The target is a NUDIX domain-containing protein from Actinomycetes.

Target sequence: MPPCAAAIIRDESGAILLQRRADSGRWSLPGGKMHIGETIADCLRREVLEETGLHVEPTTIAGIYTDPDHRLAYDDGEVRQEFTVVFHTRTTGGHLRLSHESTELEYIPLENLHTYDIHPTVHLRIHHATHNATPHIG

Starting nanobody, numbered sequentially along the chain: EVQLQASGGGLVQPGGSLRLSCAASGISISLYTMSWYRQAPGKQREVVATINYLGRPLYQDSVEGRFTISRDMAKNTVYLQMNSLKPEDTAVYFCNARSVPNSRIEYWGQGTQVTVSS

Predicted starting complex, target first:
């Protein structure tokens, strides 16, 4: 069960950066699986740079999500459990660019999220990040 | 009926240029994010460039600086100016429109072949 990192990246208006995934056409937070030899913060920085072209620094934890349901397929592993840390971030540089993993990148105002095809778990994580005063503990 | 008519492909030598056009009918491109995709033989289709409904372009890393996506609202047409072409740019290029009011609505044009060879 590899840990994953995901990023809350806001523009000046408070809109949140989402990516349209090439594999599903659904919109999600930038992020991905941690590699051996990196910290979870390293994972966040690497995945955001690879997927969006932005340099970010994690500032605080928005939430931790461990879904006990069998939702992810691993290499020949039997147990499918997600372990994701969602971070609030600060953009420190870079410029948006497309990657092989995302077909669109867009800052989406919170009031417009409902018009996008966003997985319910991503909706929930954004809701927690924007309404909770303390990190979500899942 | 929504149609996206892609044209402008052809055979060109390395270092050459081509301009692709995608004329849209049945939609106003002002309500859509328009994209160019390409598919080389034996490879999966990949996004090359996108221009969102506000007119802001984004590019795949491999083409940034060489390709320019643009649109002409009066002609309801999207363009891809391709400069400094390389053999690895050889592919069928497709135009795509994704609705902004309802992100589940998407249209594809037929492809136009681009071949870069000496």
């Amino acid at each position: 069960m590899p840990p994953c990192a995901a990023a809350i990246i806001r523009d000046e208006s408070g809109a949140i950066l989402l990516q349209r995934r090439a594999d599903s056409g659904r919109w999600s937070l930038p992020g991905g699986k941690m590699h051996i030899g990196e910290t979870i913060a390293d994972c966040l920085r690497r995945e955001v740079l690879e997927e969006t072209g932005l340099h970010v620094e994690p500032t605080t934890i928005a939430g931790i999500y461990t879904d006990p349901d069998h939702r992810l397929a691993y290499d020949d592993g039997e147990v499918r459990q997600e372990f994701t840390v969602v971070f609030h971030t600060r953009t420190t540089g870079g410029h948006l660019r497309l990657s092989h993993e995302s077909t669109e990148l867009e800052y989406i105002p919170l009031e417009n999220l409902h018009t996008y095809d966003i997985h319910p778990t991503v909706h929930l994580r954004i809701h927690h990040a924007t309404h909770n005063a303390t990190p979500h503990i899942g | 009926e929504v149609q996206l008519q892609a044209s402008g492909g052809g055979l060109v030598q390395p270092g050459g240029s081509l301009r692709l056009s995608c004329a849209a009918s049945g939609i106003s491109i002002s309500l859509y994010t328009m994209s160019w995709y390409r598919q080389a033989p034996g490879k999966q289709r990949e996004v090359v460039a996108t221009i969102n409904y506000l007119g802001r372009p984004l590019y795949q890393d491999s083409v940034e600086g060489r390709f320019t996506i643009s649109r002409d609202m009066a002609k309801n047409t999207v363009y891809l100016q391709m400069n400094s072409l390389k053999p690895e740019d050889t592919a069928v290029y497709f135009c795509n429109a994704r609705s902004v009011p309802n992100s589940r609505i998407e249209y594809w044009g037929q492809g136009t072949q681009v071949t870069v060879s000496s």

Every structure and binding outcome here comes from computation, and none has been measured in an experiment.

Mutant Leu58Phe leads to a large loss of predicted affinity relative to the starting design. The binder's Leu58, in CDR2, nestles against a hydrophobic patch formed by target Leu96, Leu98 and Leu105. With phenylalanine there, the nanobody cannot be placed reliably on the target, so there are no new contacts to read. Both side chains are nonpolar, which suggests that the larger, flat ring is a poor fit. The starting design remains the current lead.

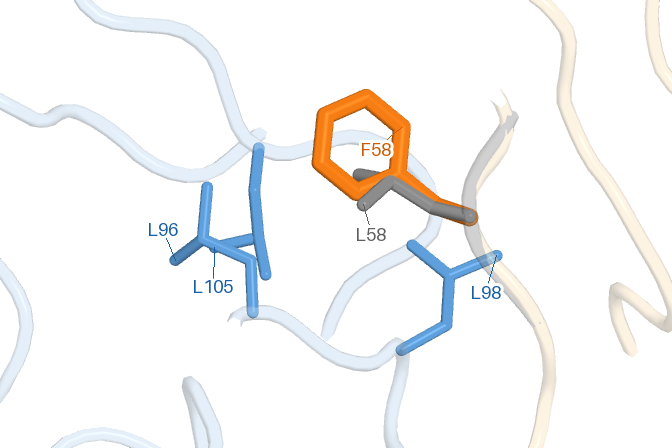
Leu58Phe overlaid on the lead's pose, with the old side chain in gray, the new one in orange, and target Leu96, Leu98 and Leu105 in blue. Throughout, dashed lines are the polar contacts of just the one model drawn; only those that persist from model to model count as bonds in the text.

For binding to the target, Asn102His is predicted to be detrimental. This CDR3 position only grazes target Thr115, before and after the swap. Elsewhere, binder Arg98 loses its packing against target Glu104 and its salt bridge to target Glu106, and binder Ser103 loses a hydrogen bond to the backbone of target Thr115. The bulkier histidine may unsettle its own loop, at a cost to its neighbors.

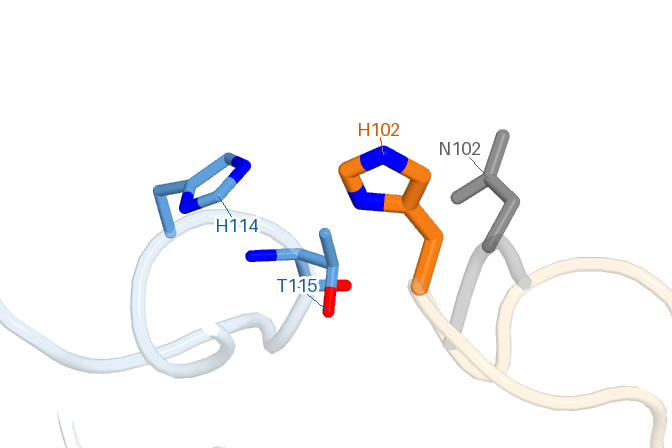
Asn102His beside target His114 and Thr115.

If Leu58Glu is made, binding is expected to be far poorer. Leucine's contacts with target Leu96, Leu98 and Leu105 give way to a complex too uncertain to interpret. A carboxylate is costly to strip of water, and these nonpolar side chains probably offer it little in return.

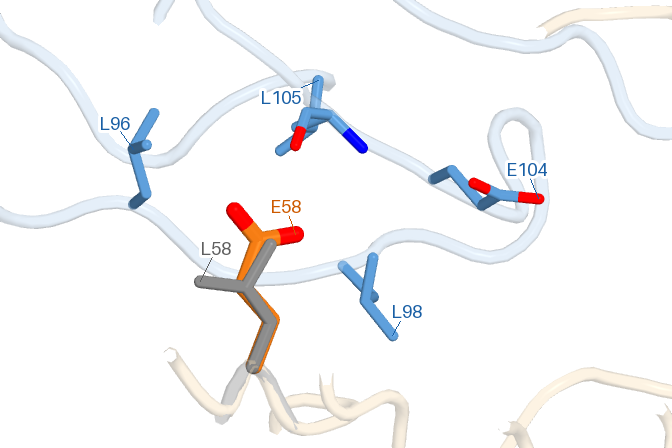
Leu58Glu superimposed on the lead's pose, with target Leu96, Leu98, Glu104 and Leu105.

For Leu58Ile, the predicted binding outlook is negative. Isoleucine still meets target Leu96, Leu98 and Leu105 and also reaches target Arg97, while binder Gln60 gains packing and a hydrogen bond with target His100. These added contacts do not explain the decline. One possibility is that isoleucine, which branches closer to the backbone, sits less comfortably on the patch despite matching leucine in size.

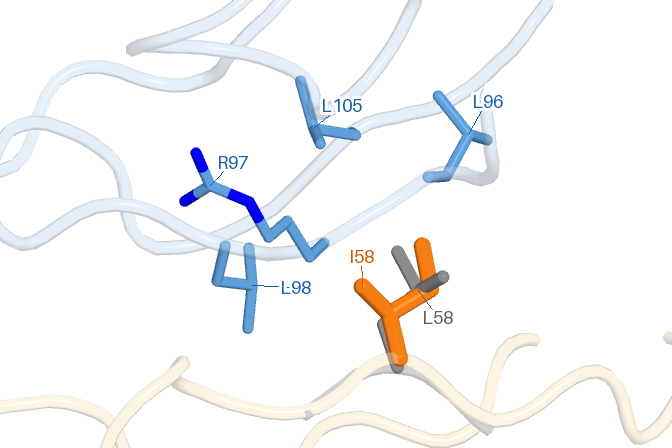
Leu58Ile among target Leu96, Arg97, Leu98 and Leu105.

The thing to know about Leu58Asp is that it greatly weakens the modelled interaction. Where leucine lies against the target's hydrophobic patch, aspartate leaves the nanobody without a dependable docking arrangement. It brings the same charge as glutamate on a shorter side chain. Taken together, the swaps at this position suggest that both nonpolar character and leucine's particular shape matter.

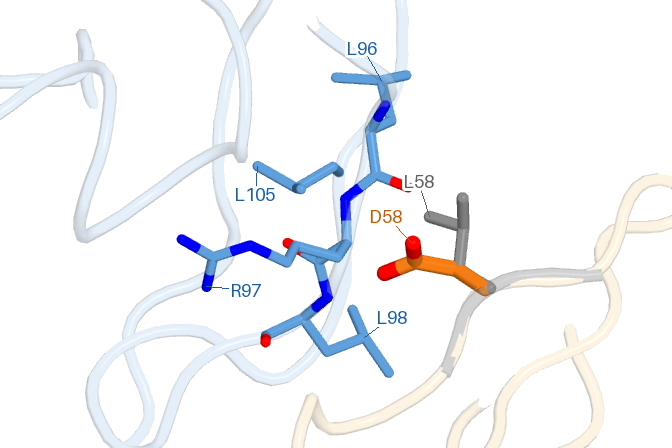
Leu58Asp placed on the lead's pose, with target Leu96, Arg97, Leu98 and Leu105.

Mutant Arg98Tyr brings a large drop in predicted affinity. In the current lead, this CDR3 arginine forms salt bridges with target Glu104 and Glu106 and rests against target Arg20, Trp27 and Glu104. The tyrosine mutant yields no trustworthy complex. Although the swap removes a positive charge close to target Arg20, any relief is probably outweighed by losing the partner for the target's glutamates.

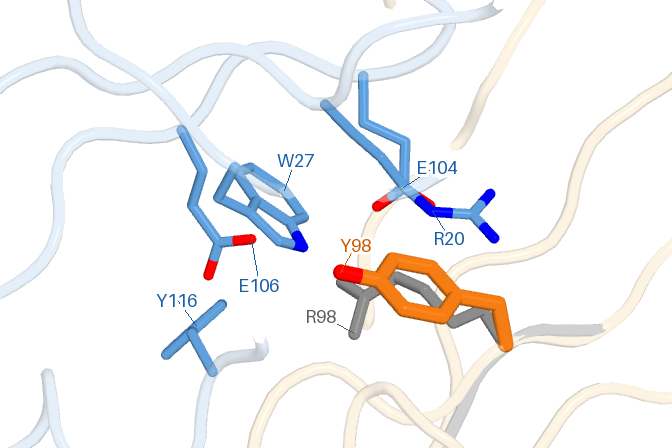
Arg98Tyr overlaid on the lead's pose, with target Arg20, Trp27, Glu104, Glu106 and Tyr116.

For predicted binding, Pro101Tyr is highly detrimental. The binder's Pro101, in CDR3, only brushes target Thr115, yet with tyrosine in its place no convincing binding mode emerges. So faint a contact cannot account for the result. Proline restricts the backbone, and it may help hold the loop in the shape its other residues need.

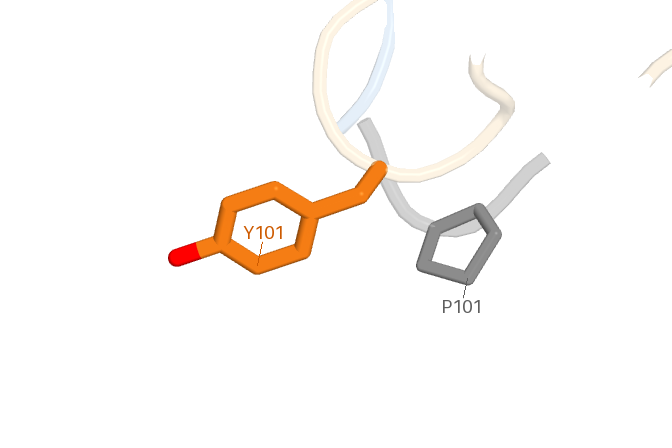
Pro101Tyr, with no target residue near enough to be drawn.

If Arg104Ser is made, binding is predicted to be poorer. The binder's Arg104, also in CDR3, lies against target Asp117 and forms a salt bridge with it. Serine, short and uncharged, makes no lasting contact with the target, and the hydrogen bond from binder Glu64 to target His95 disappears too. The missing charge pair is the simplest explanation.

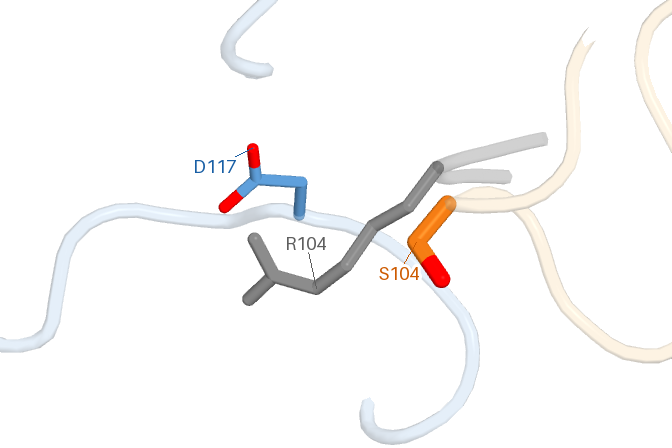
Arg104Ser near target Asp117.

With Ser103Arg, the computed binding outlook is unfavorable. The binder's Ser103 ties CDR3 to a target loop: its backbone pairs with that of target Thr115, it makes further hydrogen bonds to the backbone of target Thr115 and Asp117, and it touches target Tyr116. Arginine keeps the Tyr116 contact and adds a hydrogen bond there, but gives up the bonds to the target's backbone. Binder Arg98 also loses its packing with target Glu104 and its salt bridge to target Glu106. A long side chain may keep the loops from approaching closely.

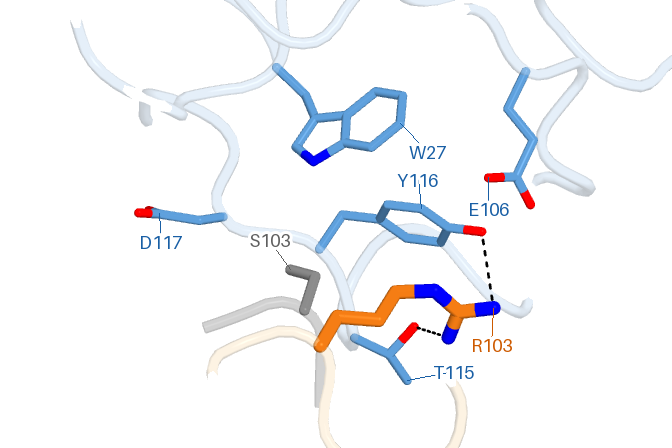
Ser103Arg with target Trp27, Glu106, Thr115, Tyr116 and Asp117.

The point to note about Ser103Gln is that it weakens the predicted interaction. Of serine's contacts, only the packing against target Tyr116 survives. Binder Arg98 suffers the same losses as in the previous mutant, and the salt bridge between binder Glu106 and target Arg20 goes as well. Since neutral glutamine also forfeits the backbone hydrogen bonds, size looks a likelier cause than charge.

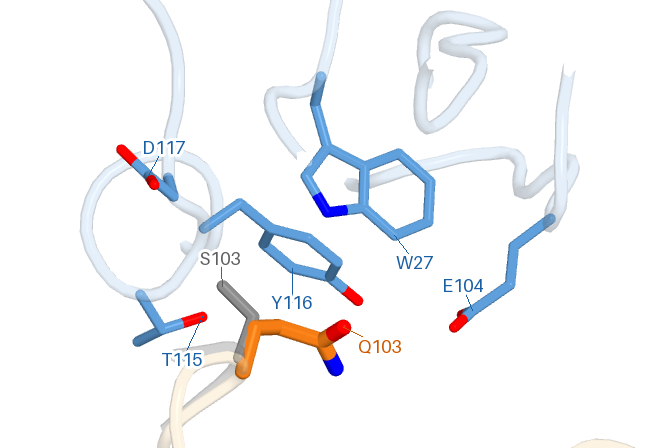
Ser103Gln with target Trp27, Glu104, Thr115, Tyr116 and Asp117.

Mutant Arg104Tyr gives a loss of predicted affinity. Tyrosine still leans on target Asp117 but cannot reproduce arginine's salt bridge. Binder Thr33 also parts from target Glu104, and binder Glu64 no longer hydrogen-bonds to target His95. Read alongside the serine mutant, this suggests that reaching target Asp117 is not enough without a positive charge.

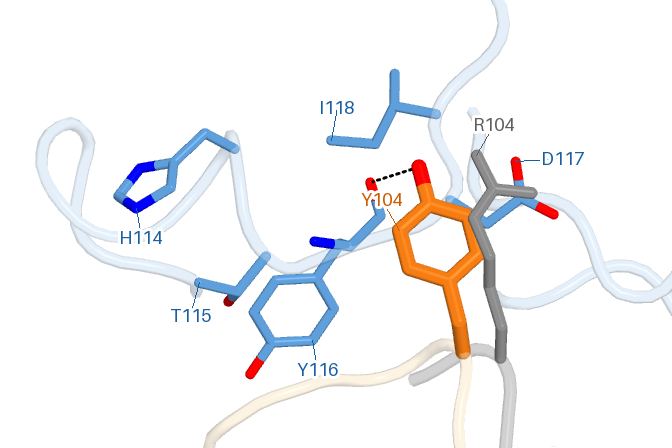
Arg104Tyr alongside the target stretch from His114 to Ile118.

For binding to the target, Thr33Asn is computed to be harmful. In CDR1, threonine sits against target Glu104, whereas asparagine hydrogen-bonds to target Glu104 and Glu106. Meanwhile, the salt bridges from binder Arg98 to target Glu106 and from binder Glu106 to target Arg20 are lost, as is the hydrogen bond from binder Glu64 to target His95. Asparagine may compete with binder Arg98 for the same acidic site, so that its new bonds come at the expense of existing ones.

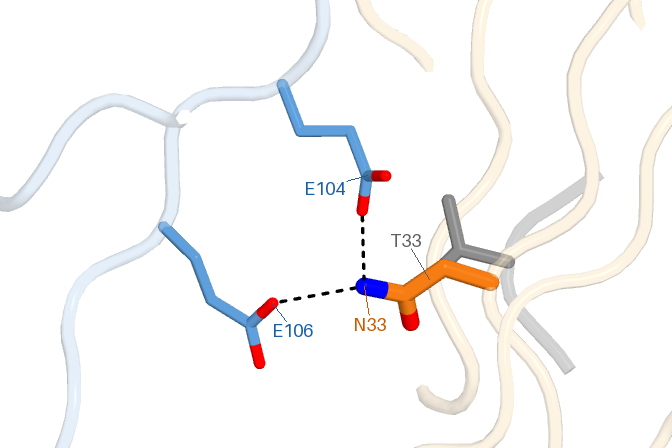
Thr33Asn next to target Glu104 and Glu106.

If Glu106Trp is made in the binder, binding is expected to be better. The original CDR3 glutamate forms a salt bridge with target Arg20, which tryptophan only skims. Binder Leu58 also loses touch with target Leu105, and binder Ser103 loses a hydrogen bond to the backbone of target Thr115. The contacts do not explain the gain. Tryptophan might support the loop's shape, or removing a negative charge might suit a site that includes acidic residues. The swap is kept, and this mutant becomes the current lead.

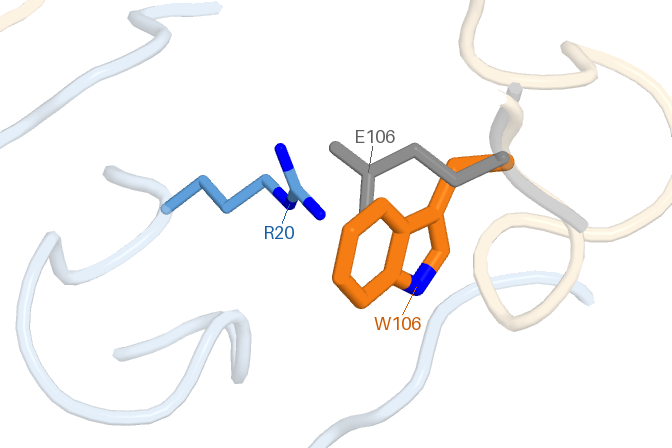
Binder swap Glu106Trp near target Arg20.

For Ile29Leu, added on top of Glu106Trp, the predicted binding outlook is positive. Neither isoleucine nor leucine at this CDR1 position makes a persistent contact with the target. However, binder Leu58 regains its contact with target Leu105, and binder Arg98 is no longer close to the like charge of target Arg20. The benefit is presumably indirect, perhaps through repacking within the nanobody. The current lead now carries both swaps.

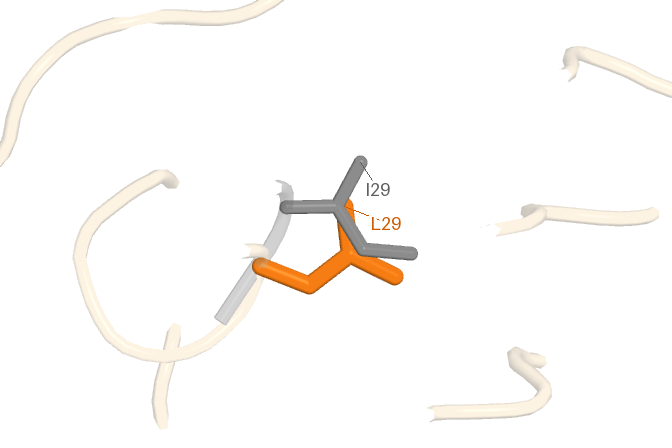
Ile29Leu, with no target residue close enough to appear.

The thing to know about Pro101Thr is that it sharply weakens the predicted interaction compared with the current lead. Threonine, like proline, makes only glancing contact with target Thr115, so the contacts offer no explanation. With both a small polar residue and a large aromatic one faring badly here, proline's constraint on the CDR3 backbone is a plausible common factor. The swap is not carried forward.

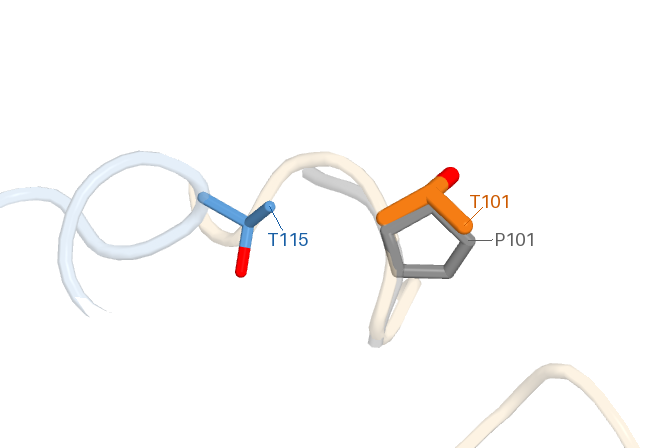
Pro101Thr beside target Thr115.

The best design overall combines Ile29Leu and Glu106Trp. It is predicted to bind far better than the starting nanobody, although confidence in its modelled interface is only moderate.

Final sequence: EVQLQASGGGLVQPGGSLRLSCAASGISLSLYTMSWYRQAPGKQREVVATINYLGRPLYQDSVEGRFTISRDMAKNTVYLQMNSLKPEDTAVYFCNARSVPNSRIWYWGQGTQVTVSS

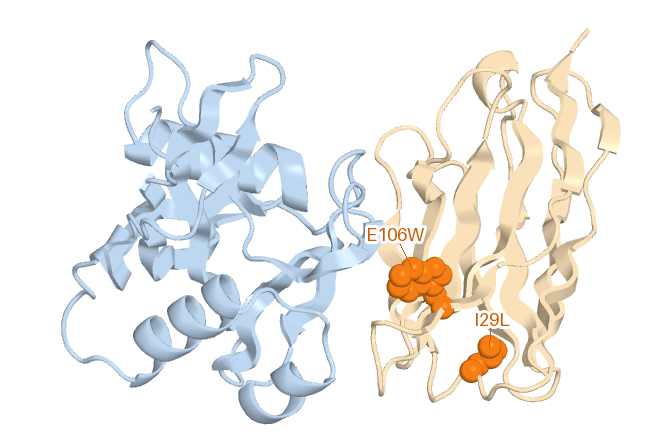
The whole final complex, with the target in pale blue, the binder in pale orange, and the side chains changed by Ile29Leu and Glu106Trp as orange spheres.

Against this target, the predictions favor a binder with leucine at position 58 to cover target Leu96, Leu98 and Leu105. Around that patch, binder Tyr59 pairs backbone to backbone with target Leu98. The framework contributes as well: binder Tyr37 and Val47 meet target Thr103, binder Asp61 forms a salt bridge with target Arg97, and binder Glu64 hydrogen-bonds to target His95. In CDR3, they favor positively charged Arg98 for target Glu104 and Glu106, Arg104 for target Asp117, and a small serine at binder position 103 to bond with the backbone of the target loop. They also prefer binder Thr33 against target Glu104, along with binder Leu29, Pro101, Asn102 and Trp106, which appear to matter despite little or no direct contact.

The binder changes they argue against are an acid, phenylalanine or even isoleucine at 58, uncharged replacements for Arg98 or Arg104, long side chains at 103, asparagine at 33, histidine at 102, and the loss of Pro101. Extra contacts alone are a poor guide here, since the favored swaps leave the main anchoring residues in place and make no firm contact of their own.